The target is the HPr family phosphocarrier protein, from Bacteria: MRAATTTIVNRLGLHARPAMTFVEEASRFIAEITVRKCCEGETVDGKSILQMLMLAGTCGTLIEITADGTDENDALAALVRLVELRFGEDE
The starting binder is a nanobody, numbered sequentially from its first residue: QVQLQESGGGLVQAGGSLRLSCAASGRTGSTDDYGWFRQAPGTEREFVAAIRWGNGDTYYADSVKGRFTISIDKAKNTVYLQMNSLKPEDTAVYYCAAEAEMPGRGYIRYWGQGTQVTVSS
Every structure and every binding outcome described here was computed; none was measured in a laboratory.

The first mutant paired two substitutions, A50M in CDR2 and Y107L in CDR3, and its predicted affinity fell, so the starting design remained the template. Ala50 had rested against the target's Met54, and Met50 reached Leu50 as well. At the other site, Tyr107 had hydrogen-bonded to the target's Asp45 and Gln51 while lying against Asp45, Lys47 and Ser48; Leu107 kept only the contact with Ser48. A likely reason for the loss is that leucine, being nonpolar, could not replace those hydrogen bonds, though the pairing leaves the share of A50M unknown.

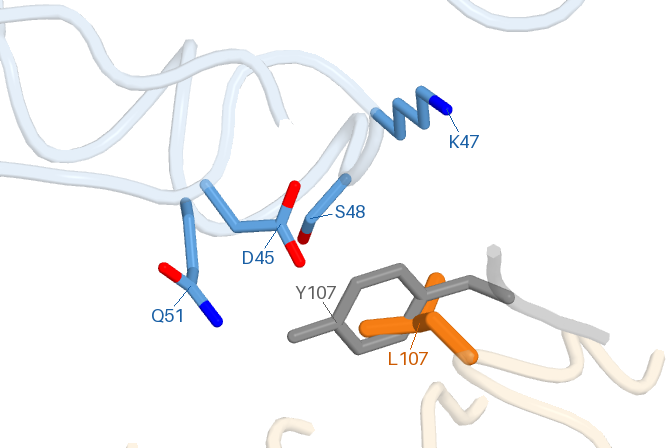
Y107L in close-up, with the old side chain in gray, the new one in orange and the target's Asp45, Lys47, Ser48 and Gln51 in blue. Each close-up shows one of several predicted models, with close polar atoms joined by dashes; the text goes by what most predictions agree on, which may be fewer bonds.

D33N, in CDR1, was tested alone and was expected to reduce affinity; the template did not change. Asp33 had sat against the target's Leu50 and Met54, whereas Asn33 touched only Leu50. Some CDR3 contacts went too, including those of Glu99 with Ile49 and Tyr107 with Lys47. Asparagine is close to aspartate in size but carries no charge, so the missing negative charge may have mattered, although the modelled contacts show no charged partner for it.

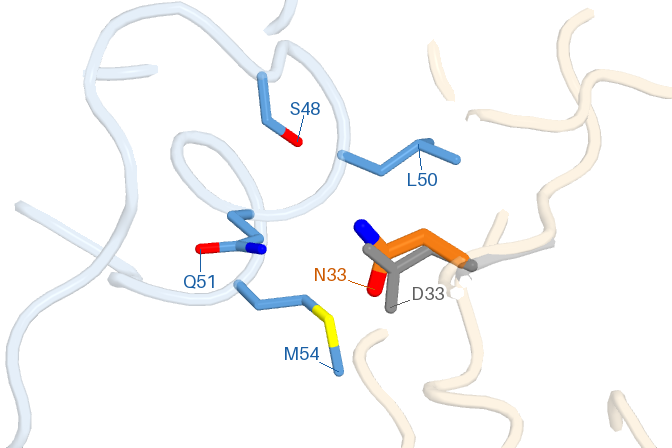
D33N in close-up, with the target's Ser48, Leu50, Gln51 and Met54.

Two CDR3 substitutions, E99D and R109E, were then combined, and a large drop in affinity was predicted, leaving the template in place. Glu99 had hydrogen-bonded to Ser48 and to the backbone of Ile49 and Leu50, and had packed against all three residues. Asp99 held on to the Ser48 hydrogen bond and the Leu50 contact, but not the rest. Arg109 had lain against Ile49; Glu109 found no lasting partner. The whole binder also shifted on the target, and framework residue Glu44 lost its salt bridge with the target's Arg17. Aspartate is shorter than glutamate, which may explain the thinner contacts at position 99, but this pair alone cannot divide the blame.

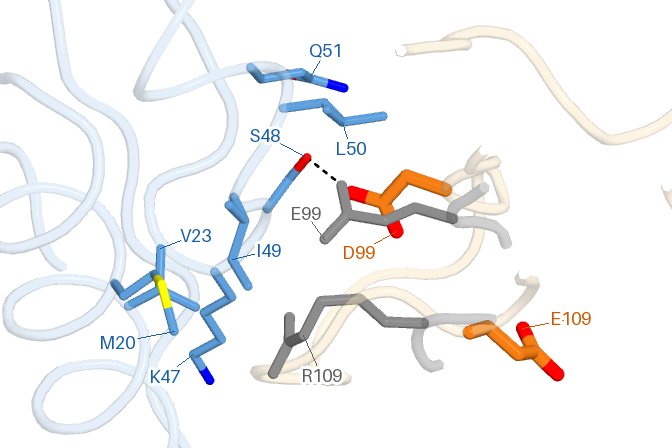
E99D and R109E in close-up, with the target's Met20, Val23, Lys47, Ser48, Ile49, Leu50 and Gln51.

The mutant carrying A100V, also in CDR3, had a far lower predicted affinity than the template, which was kept. Ala100 had no lasting contact with the target, and the mutant could not be placed on the target reliably, so contacts do not explain the result. Valine is bulkier than alanine, and the extra volume may have disturbed the loop itself.

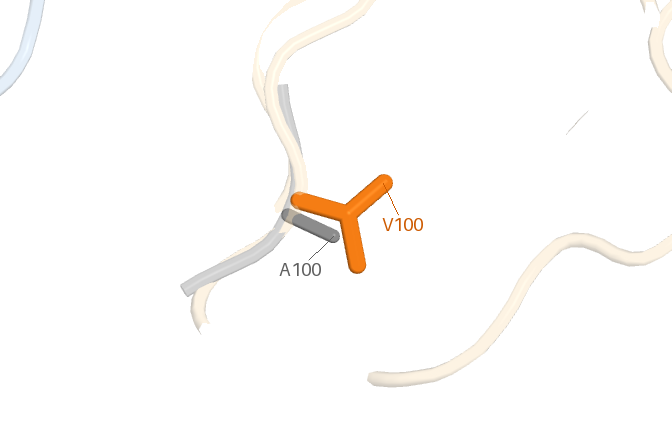
A100V in close-up; no target residue is close enough to be drawn.

D33N returned, this time joined by Y107W, and the predicted affinity again fell below that of the template, which stood. Asn33 touched Leu50 and gained a hydrogen bond to Ser48. Trp107 stayed against Asp45, Lys47 and Ser48 and kept the hydrogen bond to Asp45, but not the one to Gln51. Elsewhere, Glu44 no longer packed against Arg17, and the binder's Asp57 came near the target's Glu42, which has the same charge. Since D33N alone was also predicted to weaken binding, the loss need not be charged to tryptophan.

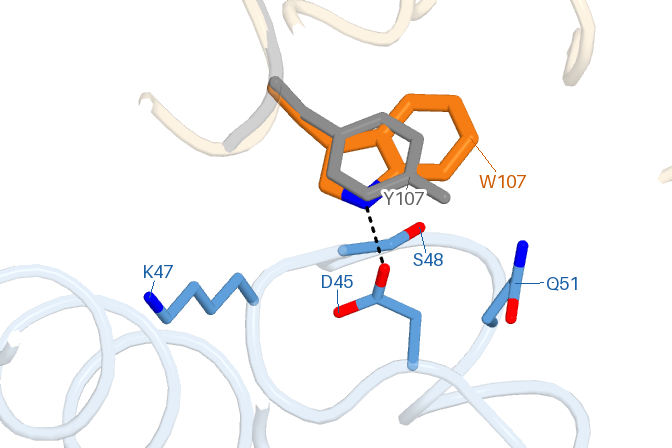
Y107W in close-up, with the target's Asp45, Lys47, Ser48 and Gln51.

R52S, in CDR2, was expected to reduce affinity severely, and the template was retained. Arg52 had stretched across the target's Gln51 and Met54. No dependable placement emerged for the mutant, so what Ser52 would touch is unknown. Serine is much smaller than arginine, and the loss of that covering surface is a reasonable guess at the cause.

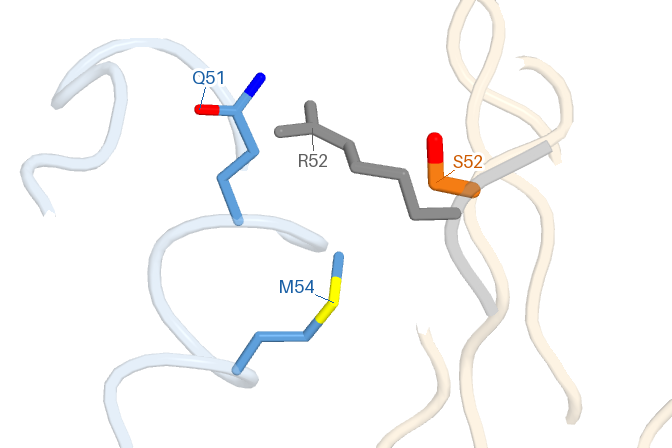
R52S in close-up, with the target's Gln51 and Met54.

T58A, another CDR2 substitution, brought a predicted gain in affinity and became the new template. Neither Thr58 nor Ala58 made a lasting contact with the target, and the one listed change, Glu99 no longer resting against Ile49, would not suggest an improvement. The contacts therefore leave this gain unexplained.

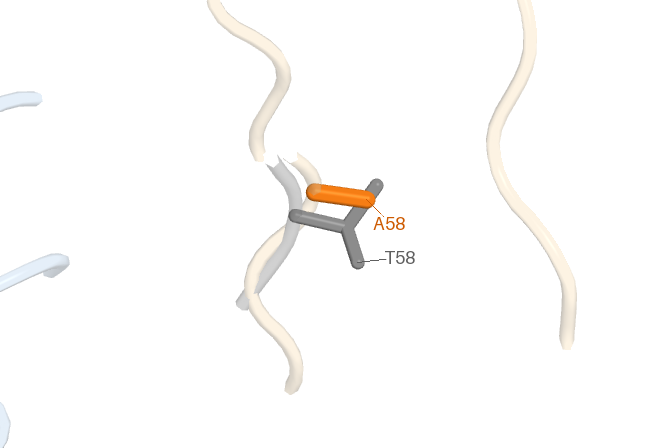
T58A in close-up; no target residue is close enough to be drawn.

On that template, G29D in CDR1 was combined with R52Y in CDR2, and predicted affinity dropped steeply, so the template was unchanged. Gly29 had not touched the target, while Arg52 had lain against Met54. The mutant had no trustworthy placement, so its contacts cannot be read. Tyrosine is large but lacks arginine's positive charge, which might have counted; G29D could equally have contributed.

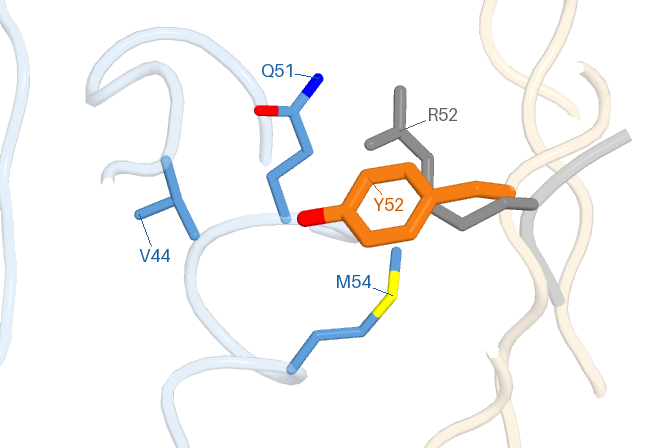
R52Y in close-up, with the target's Val44, Gln51 and Met54.

T31I in CDR1 and G106N in CDR3 were introduced together; this mutant was expected to enhance affinity, and it became the template. Residue 31 had no lasting contact before or after. Gly106 had only grazed the target's Lys47, and Asn106 grazed Ser27 too. The clearest change was next door: the binder's Arg105 now packed against the target's Glu32 and formed a salt bridge with it. This pairing of opposite charges plausibly underlies the predicted gain, but neither substitution was tested alone, so neither can claim it.

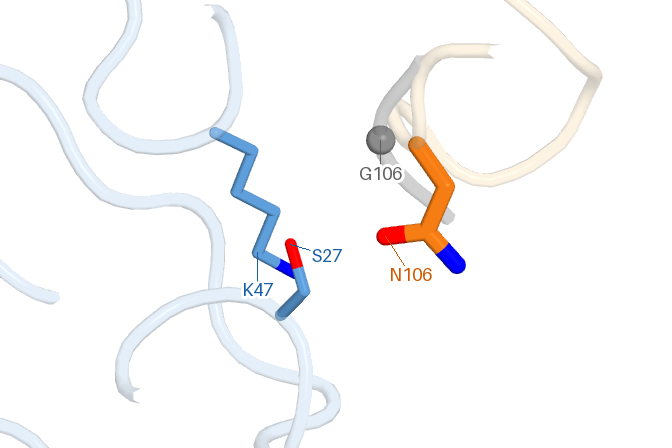
G106N in close-up, with the target's Ser27 and Lys47.

D33N was next accompanied by Y107R, and the mutant's predicted affinity was lower than that of the template, which carried on. Asn33 kept contact with both Leu50 and Met54. Arg107 lay against Asp45, Lys47 and Ser48 and formed a salt bridge with Asp45, in place of tyrosine's hydrogen bonds to Asp45 and Gln51. The new salt bridge was evidently not enough to offset whatever else was lost. D33N had already been predicted to be harmful alone, so the effect of Arg107 remains open.

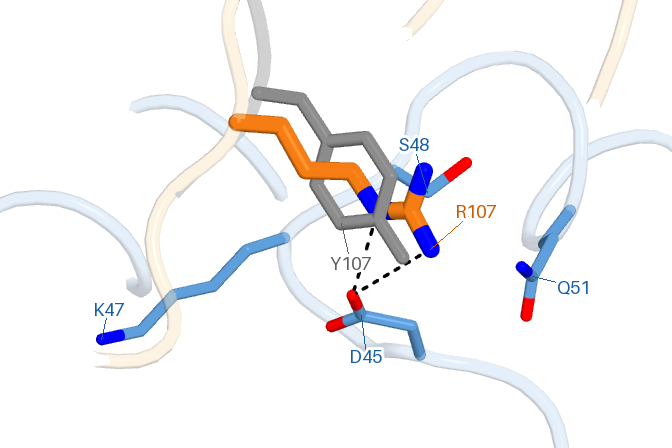
Y107R in close-up, with the target's Asp45, Lys47, Ser48 and Gln51.

E99D, now on its own, was expected to reduce affinity greatly, and the template held. Asp99 preserved the hydrogen bonds to Ser48 and to the backbone of Ile49 and Leu50, but of the three packing contacts only that with Leu50 survived. Asp33 gained a hydrogen bond to Gln51, while Tyr107 lost its hydrogen bond to Asp45. The shorter side chain probably filled the site less well, even with its charge and hydrogen bonds intact.

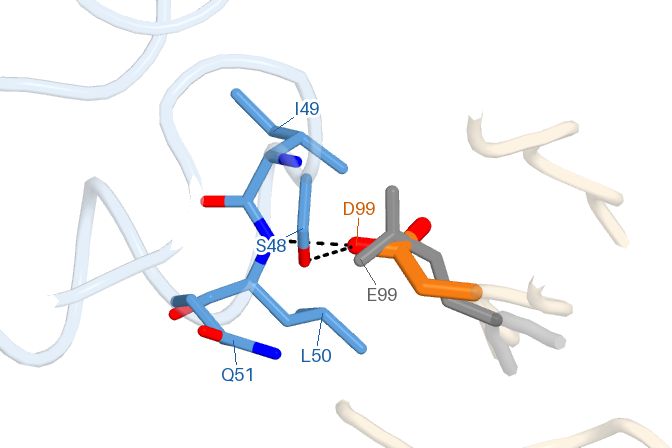
E99D in close-up, with the target's Ser48, Ile49, Leu50 and Gln51.

The mutant with G35Q in CDR1 and R109N in CDR3 suffered a large predicted loss, and the template was not replaced. Gly35 had brushed Leu50; Gln35 brushed Ile49 as well. Asn109 still packed against Ile49, as Arg109 had. Around them, however, Asp33 and Ala50 both lost Met54, and framework residue Phe37 lost Leu50. Glutamine is far bulkier than glycine and may have pushed these neighbors away, though R109N cannot be cleared.

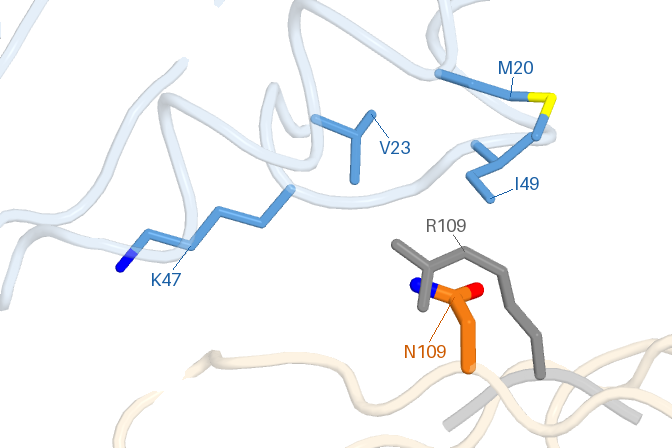
R109N in close-up, with the target's Met20, Val23, Lys47 and Ile49.

Y59W in CDR2 and E99N in CDR3 made up another double mutant, and its predicted affinity was far below that of the template, which remained. Tyr59 had packed against Met54, and Glu99 had held its network around Ser48, Ile49 and Leu50. With no credible placement for the mutant, the new contacts are unknown. Asparagine is both shorter than glutamate and uncharged, a probable handicap given the result of E99D alone; the part played by Trp59 is unresolved.

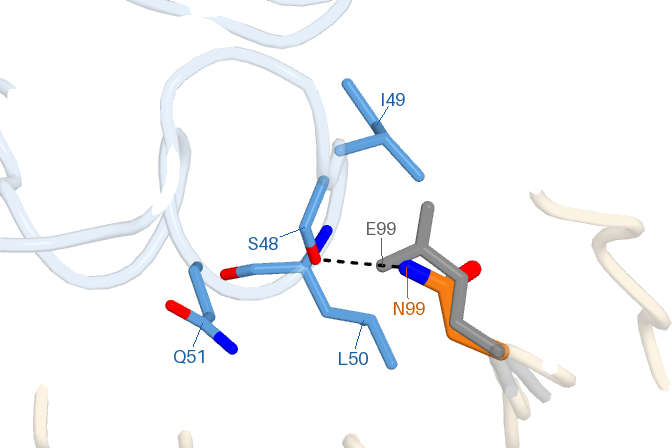
E99N in close-up, with the target's Ser48, Ile49, Leu50 and Gln51.

E101K and Y107W, both in CDR3, were combined, and predicted affinity rose, making this mutant the new template. Glu101 had sat near the target's Asp45, negative beside negative; Lys101 formed a salt bridge with it instead. Trp107 kept the hydrogen bond to Asp45 and the contacts with Asp45, Lys47 and Ser48, and also packed against Gln51, to which tyrosine had hydrogen-bonded. Replacing repulsion with attraction at Asp45 is a likely source of the gain, but the pair was not separated, so tryptophan may have helped.

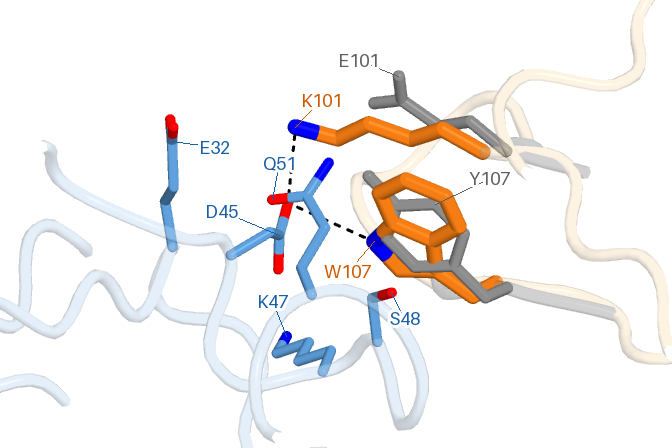
Y107W and E101K in close-up, with the target's Glu32, Asp45, Lys47, Ser48 and Gln51.

A50Y, tested alone in CDR2, led to a large predicted loss, and the template stayed. Tyr50 actually touched more of the target than Ala50, packing against Leu50, Gln51 and Met54 and hydrogen-bonding to Gln51. Yet Asp33 lost its contacts with Leu50 and Met54, and Arg52 lost Met54. The large ring probably took space that its neighbors had been using.

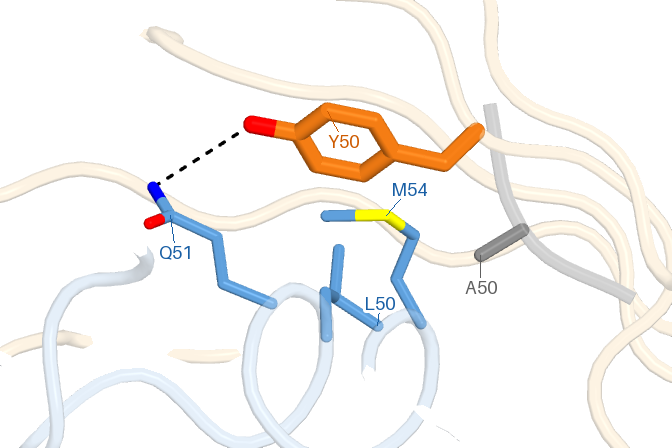
A50Y in close-up, with the target's Leu50, Gln51 and Met54.

Y34V in CDR1 and Y59V in CDR2 were paired, and the mutant was expected to reduce affinity, so the template again stood. Val34 grazed Leu50 just as Tyr34 had, and Val59 still packed against Met54. The losses lay around them: Asp33 and Arg52 no longer reached Met54, and Arg109 gave up a hydrogen bond to the backbone of Lys47. Valine is smaller than tyrosine and has no ring, so it may have supported this region less well, but which position mattered more is unclear.

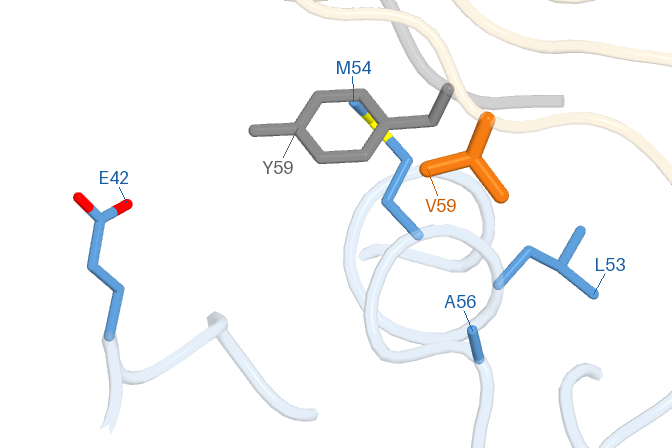
Y59V in close-up, with the target's Glu42, Leu53, Met54 and Ala56.

The best design overall was therefore the mutant that brought in E101K and Y107W, which also carried T58A, T31I and G106N. Its predicted affinity was far above that of the starting nanobody: QVQLQESGGGLVQAGGSLRLSCAASGRTGSIDDYGWFRQAPGTEREFVAAIRWGNGDAYYADSVKGRFTISIDKAKNTVYLQMNSLKPEDTAVYYCAAEAKMPGRNWIRYWGQGTQVTVSS

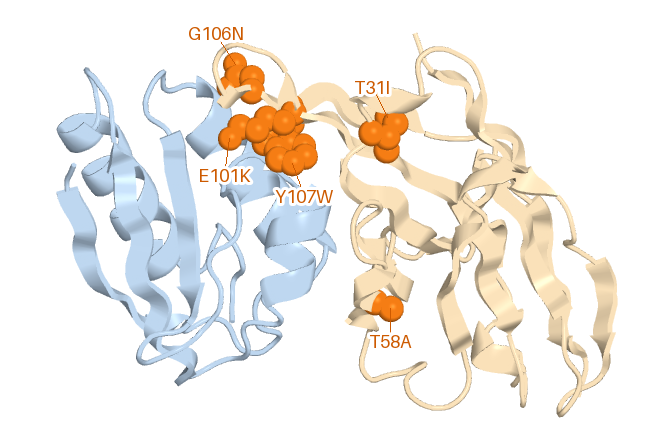
The whole complex, with the target in pale blue, the binder in pale orange and the side chains that differ from the start, at positions 31, 58, 101, 106 and 107, as orange spheres.

Taken together, the predictions favor a binder that covers the target's greasy patch of Leu50, Leu53 and Met54 and answers the charges around it. In CDR1, they favor aspartate at position 33, since asparagine was predicted to be worse alone and in both pairs. In CDR2, they favor a small residue at position 50: tyrosine was predicted to be much worse alone, and methionine appeared only in a losing pair. Arginine suits position 52, where serine alone, and tyrosine alongside G29D, both came with large predicted losses. Tyr59 is best kept, though its replacements were never tested alone.

In CDR3, glutamate at position 99 looks most demanding, because even aspartate was predicted to cost a great deal; both length and charge seem to be needed. Near the target's acidic Asp45 and Glu32, positive side chains such as Lys101 and Arg105 are favored, and a negative one at 101 is best avoided. Position 107 appears to want an aromatic residue that can also hydrogen-bond, with tryptophan present in the best design, but every substitution there came with a partner. Arg109 is the safer choice on similarly incomplete evidence. In the framework, Phe37 and Phe47 cover the greasy patch and Glu44 pairs with the target's Arg17; none of these was varied.

Two cautions remain. Extra contacts do not guarantee a better prediction, as A50Y showed, and residues that touch nothing can still matter, as A100V and T58A showed in opposite directions. Added bulk at positions 50 and 100 is therefore best avoided, and probably at 35 as well.